# A minibinder for Entamoeba cytoplasmic tRNA 2-thiolation protein 1

The surface this binder covers is mostly helical, a stretch of aromatic and aliphatic side chains bordered by polar and charged ones. It belongs to cytoplasmic tRNA 2-thiolation protein 1 from Entamoeba, and the 66-residue binder lays two helices across it. All structures and changes in binding described here are computed, not measured.

Target sequence: MVKCQLCDTNPVCTKTSDGKLICKQCFIDRVEKLVHQCIDEFQLIYPTDHIVIGVSGGKDSTALATMLARIEKRWPSGAKYTLVAVDEGIVGYRDKSLECVRWLQNYLQLPLEIISYIETYGMTMDEIVTRGGKNACSYCGVLRRQCLEKAAIKVGANVIATGHNGDDVAETVLMNFLRGDVARLERCKSLKRELEREDGIIRIKPFSLLTQKEVVLYAHYMKLQYFSVECTYAGTAFRGNARTFLQKTQILHPTIIHNCVISNEQAKAELKKEQLKKSQRCTVCGMQSSSSLCQACKMMKELRNGMPKIELK

Starting binder: DREEIRKEIEEIIKELAETFEKMMEIYDILEEKVKSEEEKEKLEKRISKLYEKFMRLFRLAFRLAR

A model of the two together, with the target as the first chain:
Amino acid sequence: MVKCQLCDTNPVCTKTSDGKLICKQCFIDRVEKLVHQCIDEFQLIYPTDHIVIGVSGGKDSTALATMLARIEKRWPSGAKYTLVAVDEGIVGYRDKSLECVRWLQNYLQLPLEIISYIETYGMTMDEIVTRGGKNACSYCGVLRRQCLEKAAIKVGANVIATGHNGDDVAETVLMNFLRGDVARLERCKSLKRELEREDGIIRIKPFSLLTQKEVVLYAHYMKLQYFSVECTYAGTAFRGNARTFLQKTQILHPTIIHNCVISNEQAKAELKKEQLKKSQRCTVCGMQSSSSLCQACKMMKELRNGMPKIELK
Amino acid sequence: DREEIRKEIEEIIKELAETFEKMMEIYDILEEKVKSEEEKEKLEKRISKLYEKFMRLFRLAFRLAR
């Protein structure tokens, strides 16, 4: 029986990306320390923060909420946390998602706020897909993001945390290269606190230094309750190719995720401070926007008129 | 000066995309068509060389975009 290379006590359960053979407990401790180091290095959490954790009942968000709660107990920041679940009204998906979210709420003993598409927009995601057709993924991303912002304002939060990991970051960076978007390379986001508008909600990605595999294994070893059903409406061929490339290259070159993420961050260290966008209020919903009609309301207007029209940039 | 840099970055991105496509083609062969361990090792060595080129171009593009 092979013993853990870090504690020399417990049996080996896994092999790290740098080749170490470690037990379950040392793996959990290692991952939580990496997330804590990310929070410290990039100044992600302040004692005065009220942080919304977006939870879907899926693996990534369940692991995120669990890790942030455990890190707060171990290394107190003083920040306050609220779980937020977006109920998109997808038949067959909604009930399973909310069941896992309520389990998580009970497990962590954190406040939970649920915000629904039907109450916010007058339509479920199923109805949006029926009217919007091929553009369903674009609607989903924009509307979900706005729901999280509305919930954050409602509970008095100033920060939203999401479970985007290093694979997600590397994928986005790679796609910007492959699309030939030189201007987007200059505007790729830092790992630090993200603020787009002067009086907007701050966004953080505490998992940015973790791989997808590390998040999966953490959720497994912690025996977290989540569901693994992919979004019914997900998938684009181009983003799938970038994901496939990174997955296959990691087998031979396990540092590619880290290299992509760090290369983008090193480039940002030399840039001058970004100019914040001026904020307006959407005339329809009152949310902060860059124009008189926010992107979510533009989409809902098109859906109600039966002709989808999406501005993509 | 700025125009020359943008043109150079565009050329680097084109070469990155070509390297990406070559690596994807090799991954397809490795998954479906490889018949021997000797052939597998040769293709994996070629992947490693293309990966080194990919990372050099990737880092260079960021450096020039600063």
């Amino acid at each position: 029986m092979v013993k853990c290379q870090l504690c020399d006590t417990n049996p080996v359960c896994t092999k790290t990306s740098d080749g170490k053979l470690i037990c379950k407990q040392c793996f959990i401790d290692r991952v939580e320390k990496l997330v804590h180091q990310c929070i410290d290095e990039f100044q992600l959490i302040y004692p005065t923060d009220h942080i919304v954790i977006g939870v879907s009942g899926g693996k990534d968000s369940t692991a995120l909420a669990t890790m942030l709660a455990r890190i707060e107990k171990r290394w107190p920041s003083g920040a306050k946390y609220t779980l937020v679940a977006v109920d998109e009204g997808i038949v067959g998906y909604r009930d399973k998602s909310l069941e896992c979210v309520r389990w998580l709420q009970n497990y962590l003993q954190l406040p939970l706020e649920i915000i629904s598409y039907i109450e916010t927009y007058g339509m479920t995601m199923d109805e949006i897909v029926t009217r919007g057709g091929k553009n369903a993924c674009s609607y989903c991303g924009v509307l979900r993001r706005q729901c999280l912002e509305k919930a954050a304002i409602k509970v008095g939060a100033n920060v939203i945390a999401t479970g985007h990991n290093g694979d997600d970051v590397a994928e986005t960076v790679l796609m910007n290269f492959l699309r030939g978007d030189v201007a987007r390379l200059e505007r790729c986001k830092s790992l630090k606190r993200e603020l787009e508008r002067e009086d907007g909600i701050i966004r953080i990605k505490p998992f940015s230094l973790l791989t997808q595999k590390e998040v999966v294994l953490y959720a497994h070893y912690m025996k977290l309750q989540y569901f693994s059903v992919e979004c019914t409406y997900a998938g684009t061929a181009f983003r799938g190719n970038a994901r496939t490339f990174l997955q296959k290259t990691q087998i031979l070159h396990p540092t590619i995720i880290h290299n992509c993420v760090i290369s983008n961050e090193q480039a940002k260290a030399e840039l001058k401070k970004e100019q914040l966008k001026k904020s307006q209020r959407c005339t329809v919903c009152g949310m902060q926007s860059s124009s008189s009609l926010c992107q979510a309301c533009k989409m809902m207007k098109e859906l109600r008129n039966g002709m989808p029209k999406i501005e993509l940039k | 000066d700025r125009e020359e840099i943008r043109k150079e970055i565009e050329e680097i991105i084109k070469e990155l995309a070509e390297t990406f496509e070559k690596m994807m083609e090799i991954y397809d062969i490795l998954e479906e068509k490889v018949k021997s361990e000797e052939e597998k090792e040769k293709l994996e060595k070629r992947i490693s060389k293309l990966y080194e080129k990919f990372m050099r171009l990737f880092r260079l593009a960021f450096r020039l975009a600063r």

Each candidate is compared with its parent, the best design so far. Mutations are always in the binder, and residues numbered above 66 belong to the target.

## M23H and Y27H

True or false: M23H with Y27H weakens binding.

True, predicted binding becomes far weaker. In the parent, Met23 rests on target Phe245, while Tyr27 lies against Lys248 and hydrogen-bonds to Thr249. The candidate cannot be placed reliably, so its contacts are unknown. Two polar histidines may cover this patch poorly.

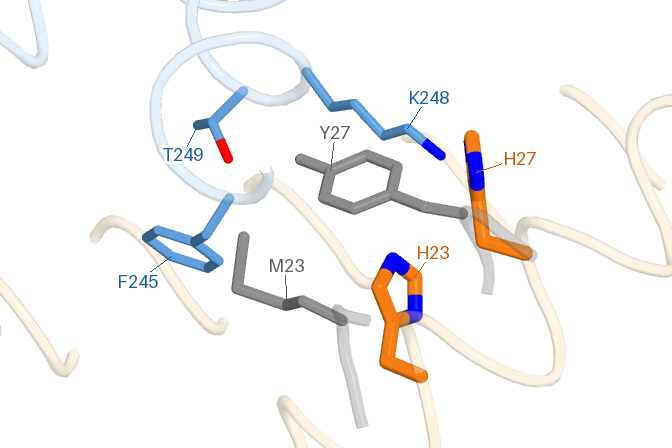
Y27H and M23H overlaid on the parent's pose near target Phe245, Lys248 and Thr249, with old side chains gray, new ones orange and target residues blue. Here and below, any dashes link polar atoms that lie close in one sampled model; the text goes by what most predictions agree on, which may be fewer bonds.

## F58I and A65L

How would F58I with A65L change the interaction?

It would strengthen it, by prediction, and both mutations are kept. Ile58 retains target Phe177 but gives up Val173, Cys260 and Ser263. Leu65 reaches Leu185 and Glu186, where alanine had no lasting contact. Binder Ile13 also gains Leu185, while Ile9 loses Val182 and Arg66 loses its salt bridge to Glu270. The new hydrophobic packing may outweigh the losses, though neither mutation is tested alone.

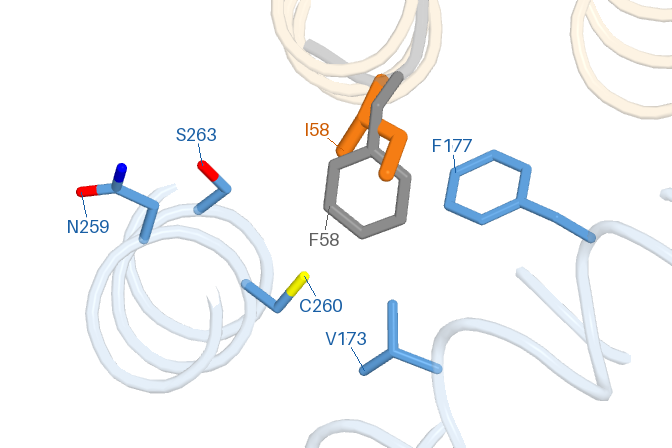
F58I beside target Val173, Phe177, Cys260 and Ser263.

## A61F

Does A61F weaken or strengthen the binder's grip?

It greatly weakens the modelled grip. Ala61 touches target Phe177, and phenylalanine adds Leu185, but binder Ile13 loses that same leucine. The ring probably crowds a space that suits a methyl group.

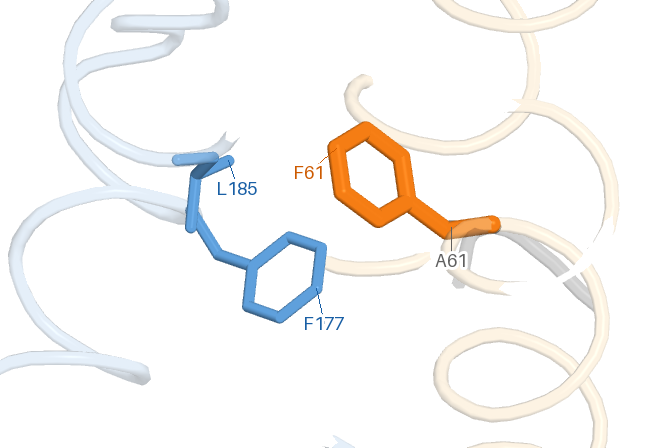
A61F beside target Phe177 and Leu185.

## Y51Q

If the Y51Q candidate were made, would it lose grip?

Yes, its grip is predicted to loosen sharply. Tyr51 sits against target Thr249, His253 and Ile256 and hydrogen-bonds to Asn259. With glutamine, no trustworthy bound arrangement emerges. Glutamine can still form hydrogen bonds, so the ring's broad surface is probably the greater loss.

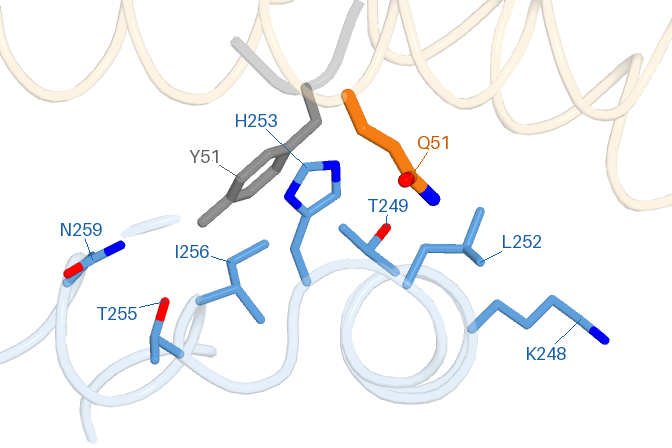
Y51Q among target Thr249, His253, Ile256 and Asn259.

## Y27W and I47L

What would you expect Y27W with I47L to do to binding?

Probably weaken it, according to the prediction. Trp27 keeps target Lys248 and Thr249 and adds Leu252, but lacks tyrosine's hydrogen bond. Leu47 touches Leu252 as isoleucine did. Binder Asp28 gains a salt bridge to Lys248 and Met55 reaches Cys260, so the contacts do not readily explain the decline.

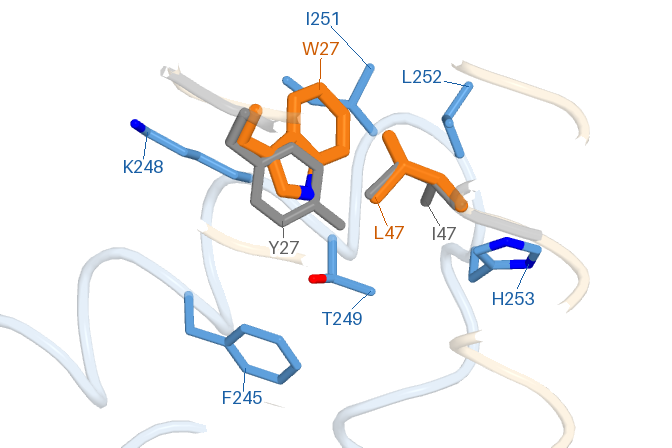
Y27W and I47L near target Lys248, Thr249 and Leu252.

## E10Y and E44D

True or false: E10Y with E44D makes a weaker binder.

True, computed binding weakens. Tyr10 settles against target Val182, which glutamate only grazed, and Asp44 keeps the contact with Leu252. Binder Tyr27 gains a hydrogen bond to the Thr249 backbone, but Ile13 loses Leu185, which may be the cost.

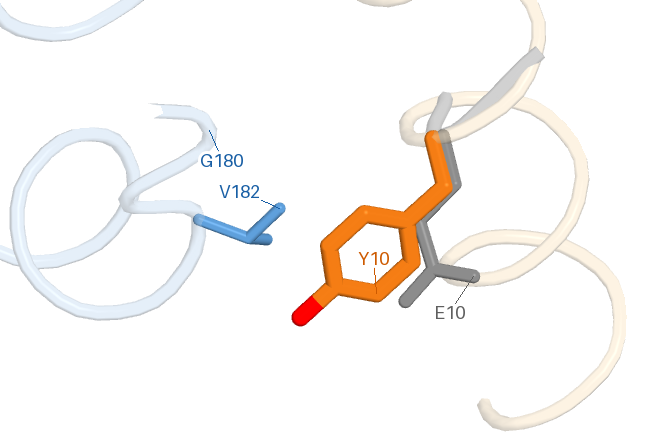
E10Y beside target Gly180 and Val182.

## E44D

How would E44D alone change the interaction?

It likely wouldn't: predicted binding is about the same, and the parent stays. The shorter acid still meets target Leu252, while binder Ile9 and Arg66 regain Val182 and Glu270, respectively. This points to E10Y as the liability in the previous pair.

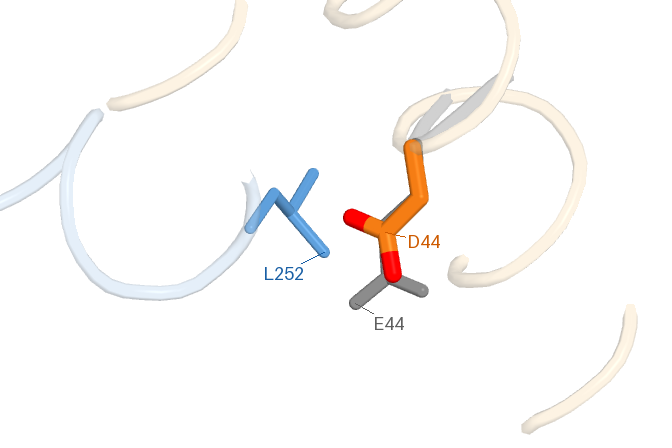
E44D beside target Leu252.

## I13M

Does I13M loosen or tighten the grip?

It tightens the predicted grip and is carried forward. Met13 keeps isoleucine's contacts with target Phe177, Gly180 and Leu185 and adds Val182. Binder Ile9 and Glu10 also close onto Val182, and Phe62 onto Leu185. A longer, flexible side chain seems to fit this nonpolar patch better than a branched one.

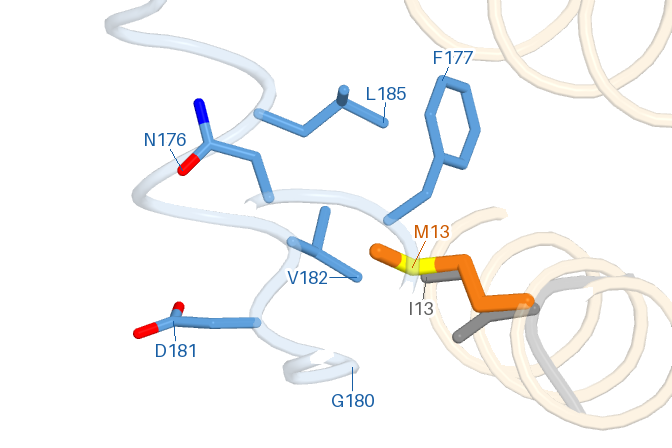
I13M among target Phe177, Gly180, Val182 and Leu185.

## R6F and F62N

If R6F and F62N were made together, would the binder lose grip?

Yes, its modelled grip loosens. Phe6 touches target Val182 and Glu186 but cannot form arginine's salt bridge to the latter, which binder Arg2 takes up. Asn62 hydrogen-bonds to Ser263 and keeps Ala267, yet abandons Val173, Phe177, Leu185 and Asn264. That lost packing is a plausible cause.

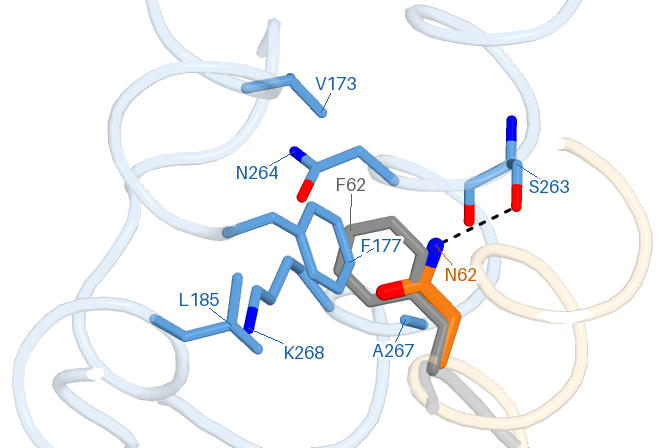
F62N near target Val173, Phe177, Leu185, Ser263 and Ala267.

## M24L and F62R

What should we expect from M24L with F62R?

Much weaker predicted binding. Leu24 keeps target Phe245 and trades Thr244 for Asn241. Arg62 hydrogen-bonds to Gln266 but leaves Val173, Phe177 and Leu185. Both replacements of Phe62 suggest that polar bonds repay hydrophobic packing poorly here, though each comes with a second mutation.

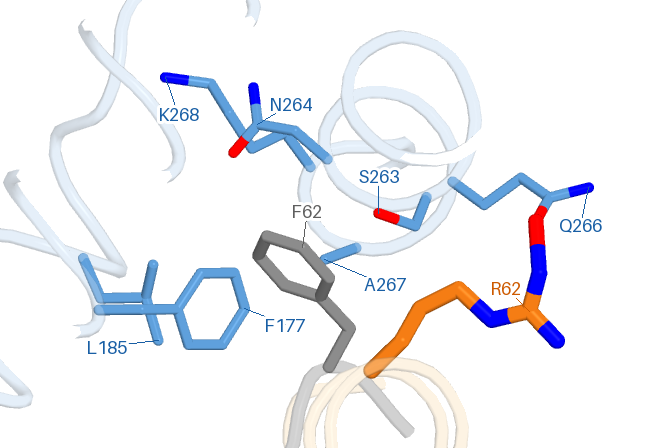
F62R near target Phe177, Leu185, Ser263 and Gln266.

## R6S and F20N

True or false: R6S with F20N weakens binding.

True, it is predicted to weaken. Ser6 loses the salt bridge to target Glu186 and only brushes Val182. Asn20 keeps Leu178 and Phe245 but loses Leu174 and Asn241. Binder Glu10 and Met24 also slip off Val182 and Thr244, respectively. Either smaller side chain could be responsible.

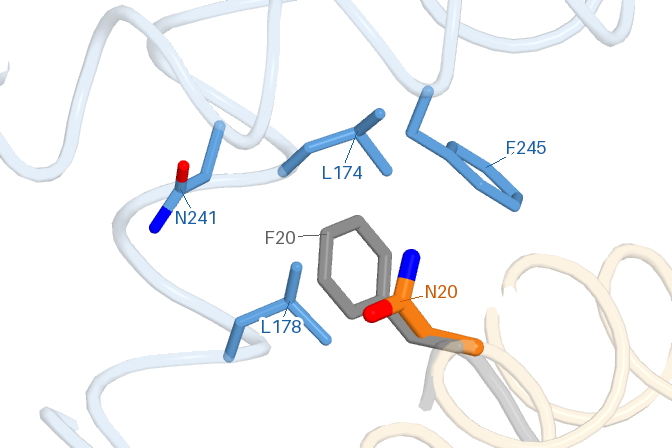
F20N among target Leu174, Leu178, Asn241 and Phe245.

## S48G and Y51F

How would S48G with Y51F alter the interaction?

It would weaken it in the model. Phe51 preserves the ring's packing but loses the hydrogen bond to target Asn259, and Gly48 loses serine's bond to His253. Either bond may matter, and glycine may also destabilize the helix.

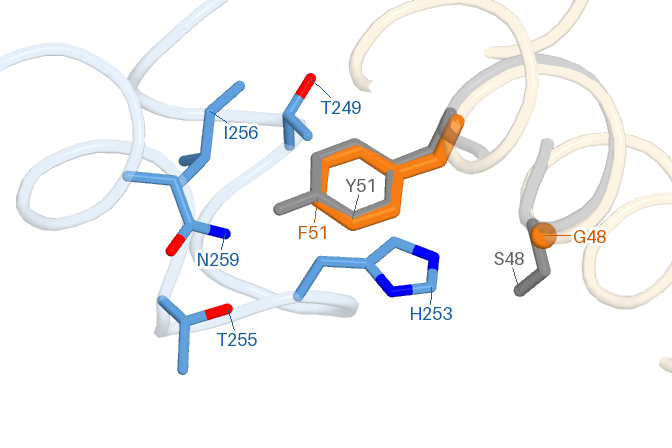
Y51F and S48G near target Thr249, His253, Ile256 and Asn259.

## R6Y

Does R6Y weaken or strengthen the grip?

Neither, the predicted grip is essentially unchanged, and Arg6 stays. Tyrosine keeps target Val182 and replaces the Glu186 salt bridge with a hydrogen bond. Binder Arg2 now pairs with Glu186, perhaps compensating.

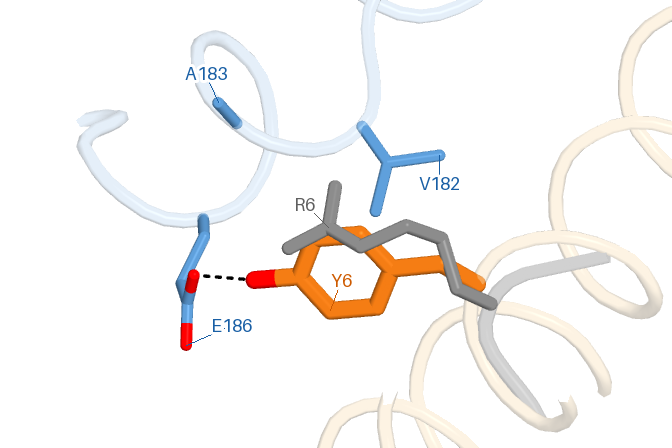
R6Y beside target Val182, Ala183 and Glu186.

## F20Y and S48D

Would a candidate carrying F20Y and S48D lose grip?

No, its computed grip tightens, and it becomes the parent. Tyr20 keeps target Leu174, Leu178 and Phe245 but leaves Asn241. Asp48 retains the hydrogen bond to His253 and now also rests against it. Binder Tyr27 gains Phe245, while Met24 loses Thr244. A carboxylate may partner histidine better than serine does, but the two mutations' effects cannot be separated.

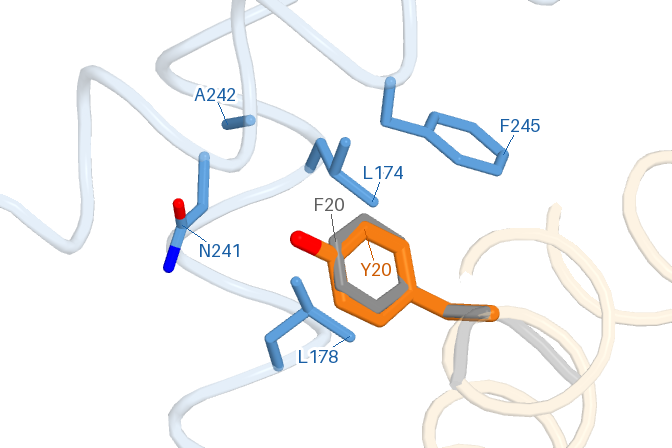
F20Y among target Leu174, Leu178, Asn241 and Phe245.

## R6Y on the new parent

What would you expect R6Y to do now, if anything?

Probably nothing: predicted binding again holds level, and the mutation is not kept. As before, Tyr6 touches target Val182 and hydrogen-bonds to Glu186, while binder Arg2 takes over the salt bridge.

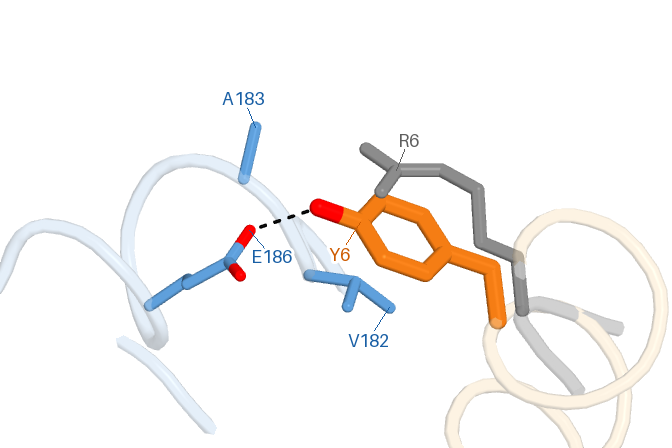
R6Y near target Val182, Ala183 and Glu186.

## E18A and Y27F

True or false: E18A with Y27F makes a weaker binder.

False; modelled binding barely shifts, and the parent stands. Position 18 has no persistent target contact either way. Phe27 keeps target Phe245, Lys248 and Thr249 without the hydrogen bond, suggesting that the ring matters more than the hydroxyl.

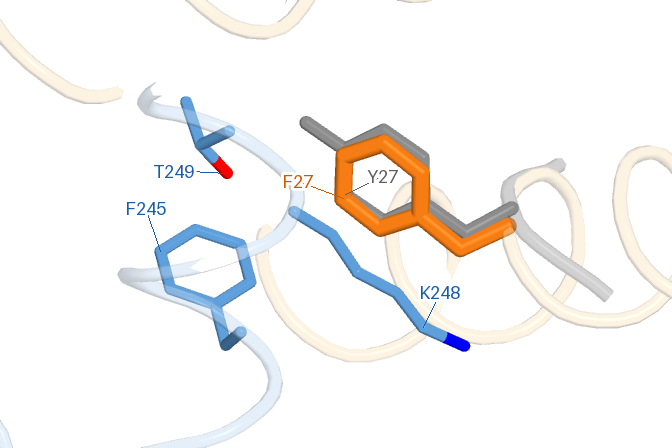
Y27F beside target Phe245, Lys248 and Thr249.

## What does this target want from a binder?

The best design carries I13M, F20Y, S48D, F58I and A65L. It is predicted to bind far better than the start, with a confidently modelled interface.

Its sequence: DREEIRKEIEEIMKELAETYEKMMEIYDILEEKVKSEEEKEKLEKRIDKLYEKFMRLIRLAFRLLR

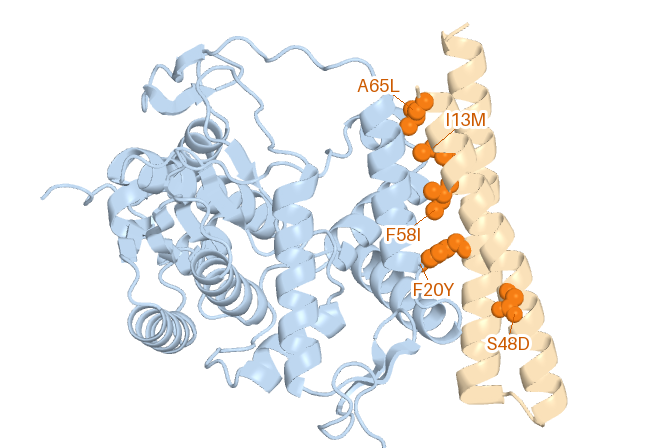
The final complex, with the target pale blue, the binder pale orange and the mutated side chains as orange spheres.

The predictions favor hydrophobic cover for target Phe177, Val182 and Leu185, supplied by flexible Met13, aliphatic Ile58 and Leu65, aromatic Phe62 and small Ala61. Across target Leu174, Leu178, Phe245 and Thr249, they favor six-membered rings at binder positions 20, 27 and 51. At the edges, they favor polar partners: Asp48 for target His253, the Tyr51 hydroxyl for Asn259, and arginine or tyrosine at position 6 for Glu186.

The clearest things to avoid are a bulky ring at 61 and glutamine at 51. Paired mutations also argue, less directly, against tyrosine at 10, asparagine at 20, histidines at 23 and 27, tryptophan at 27, glycine at 48 and polar residues at 62. Added contacts alone do not ensure better predicted binding, and seem to help most when the side chain fits the space available.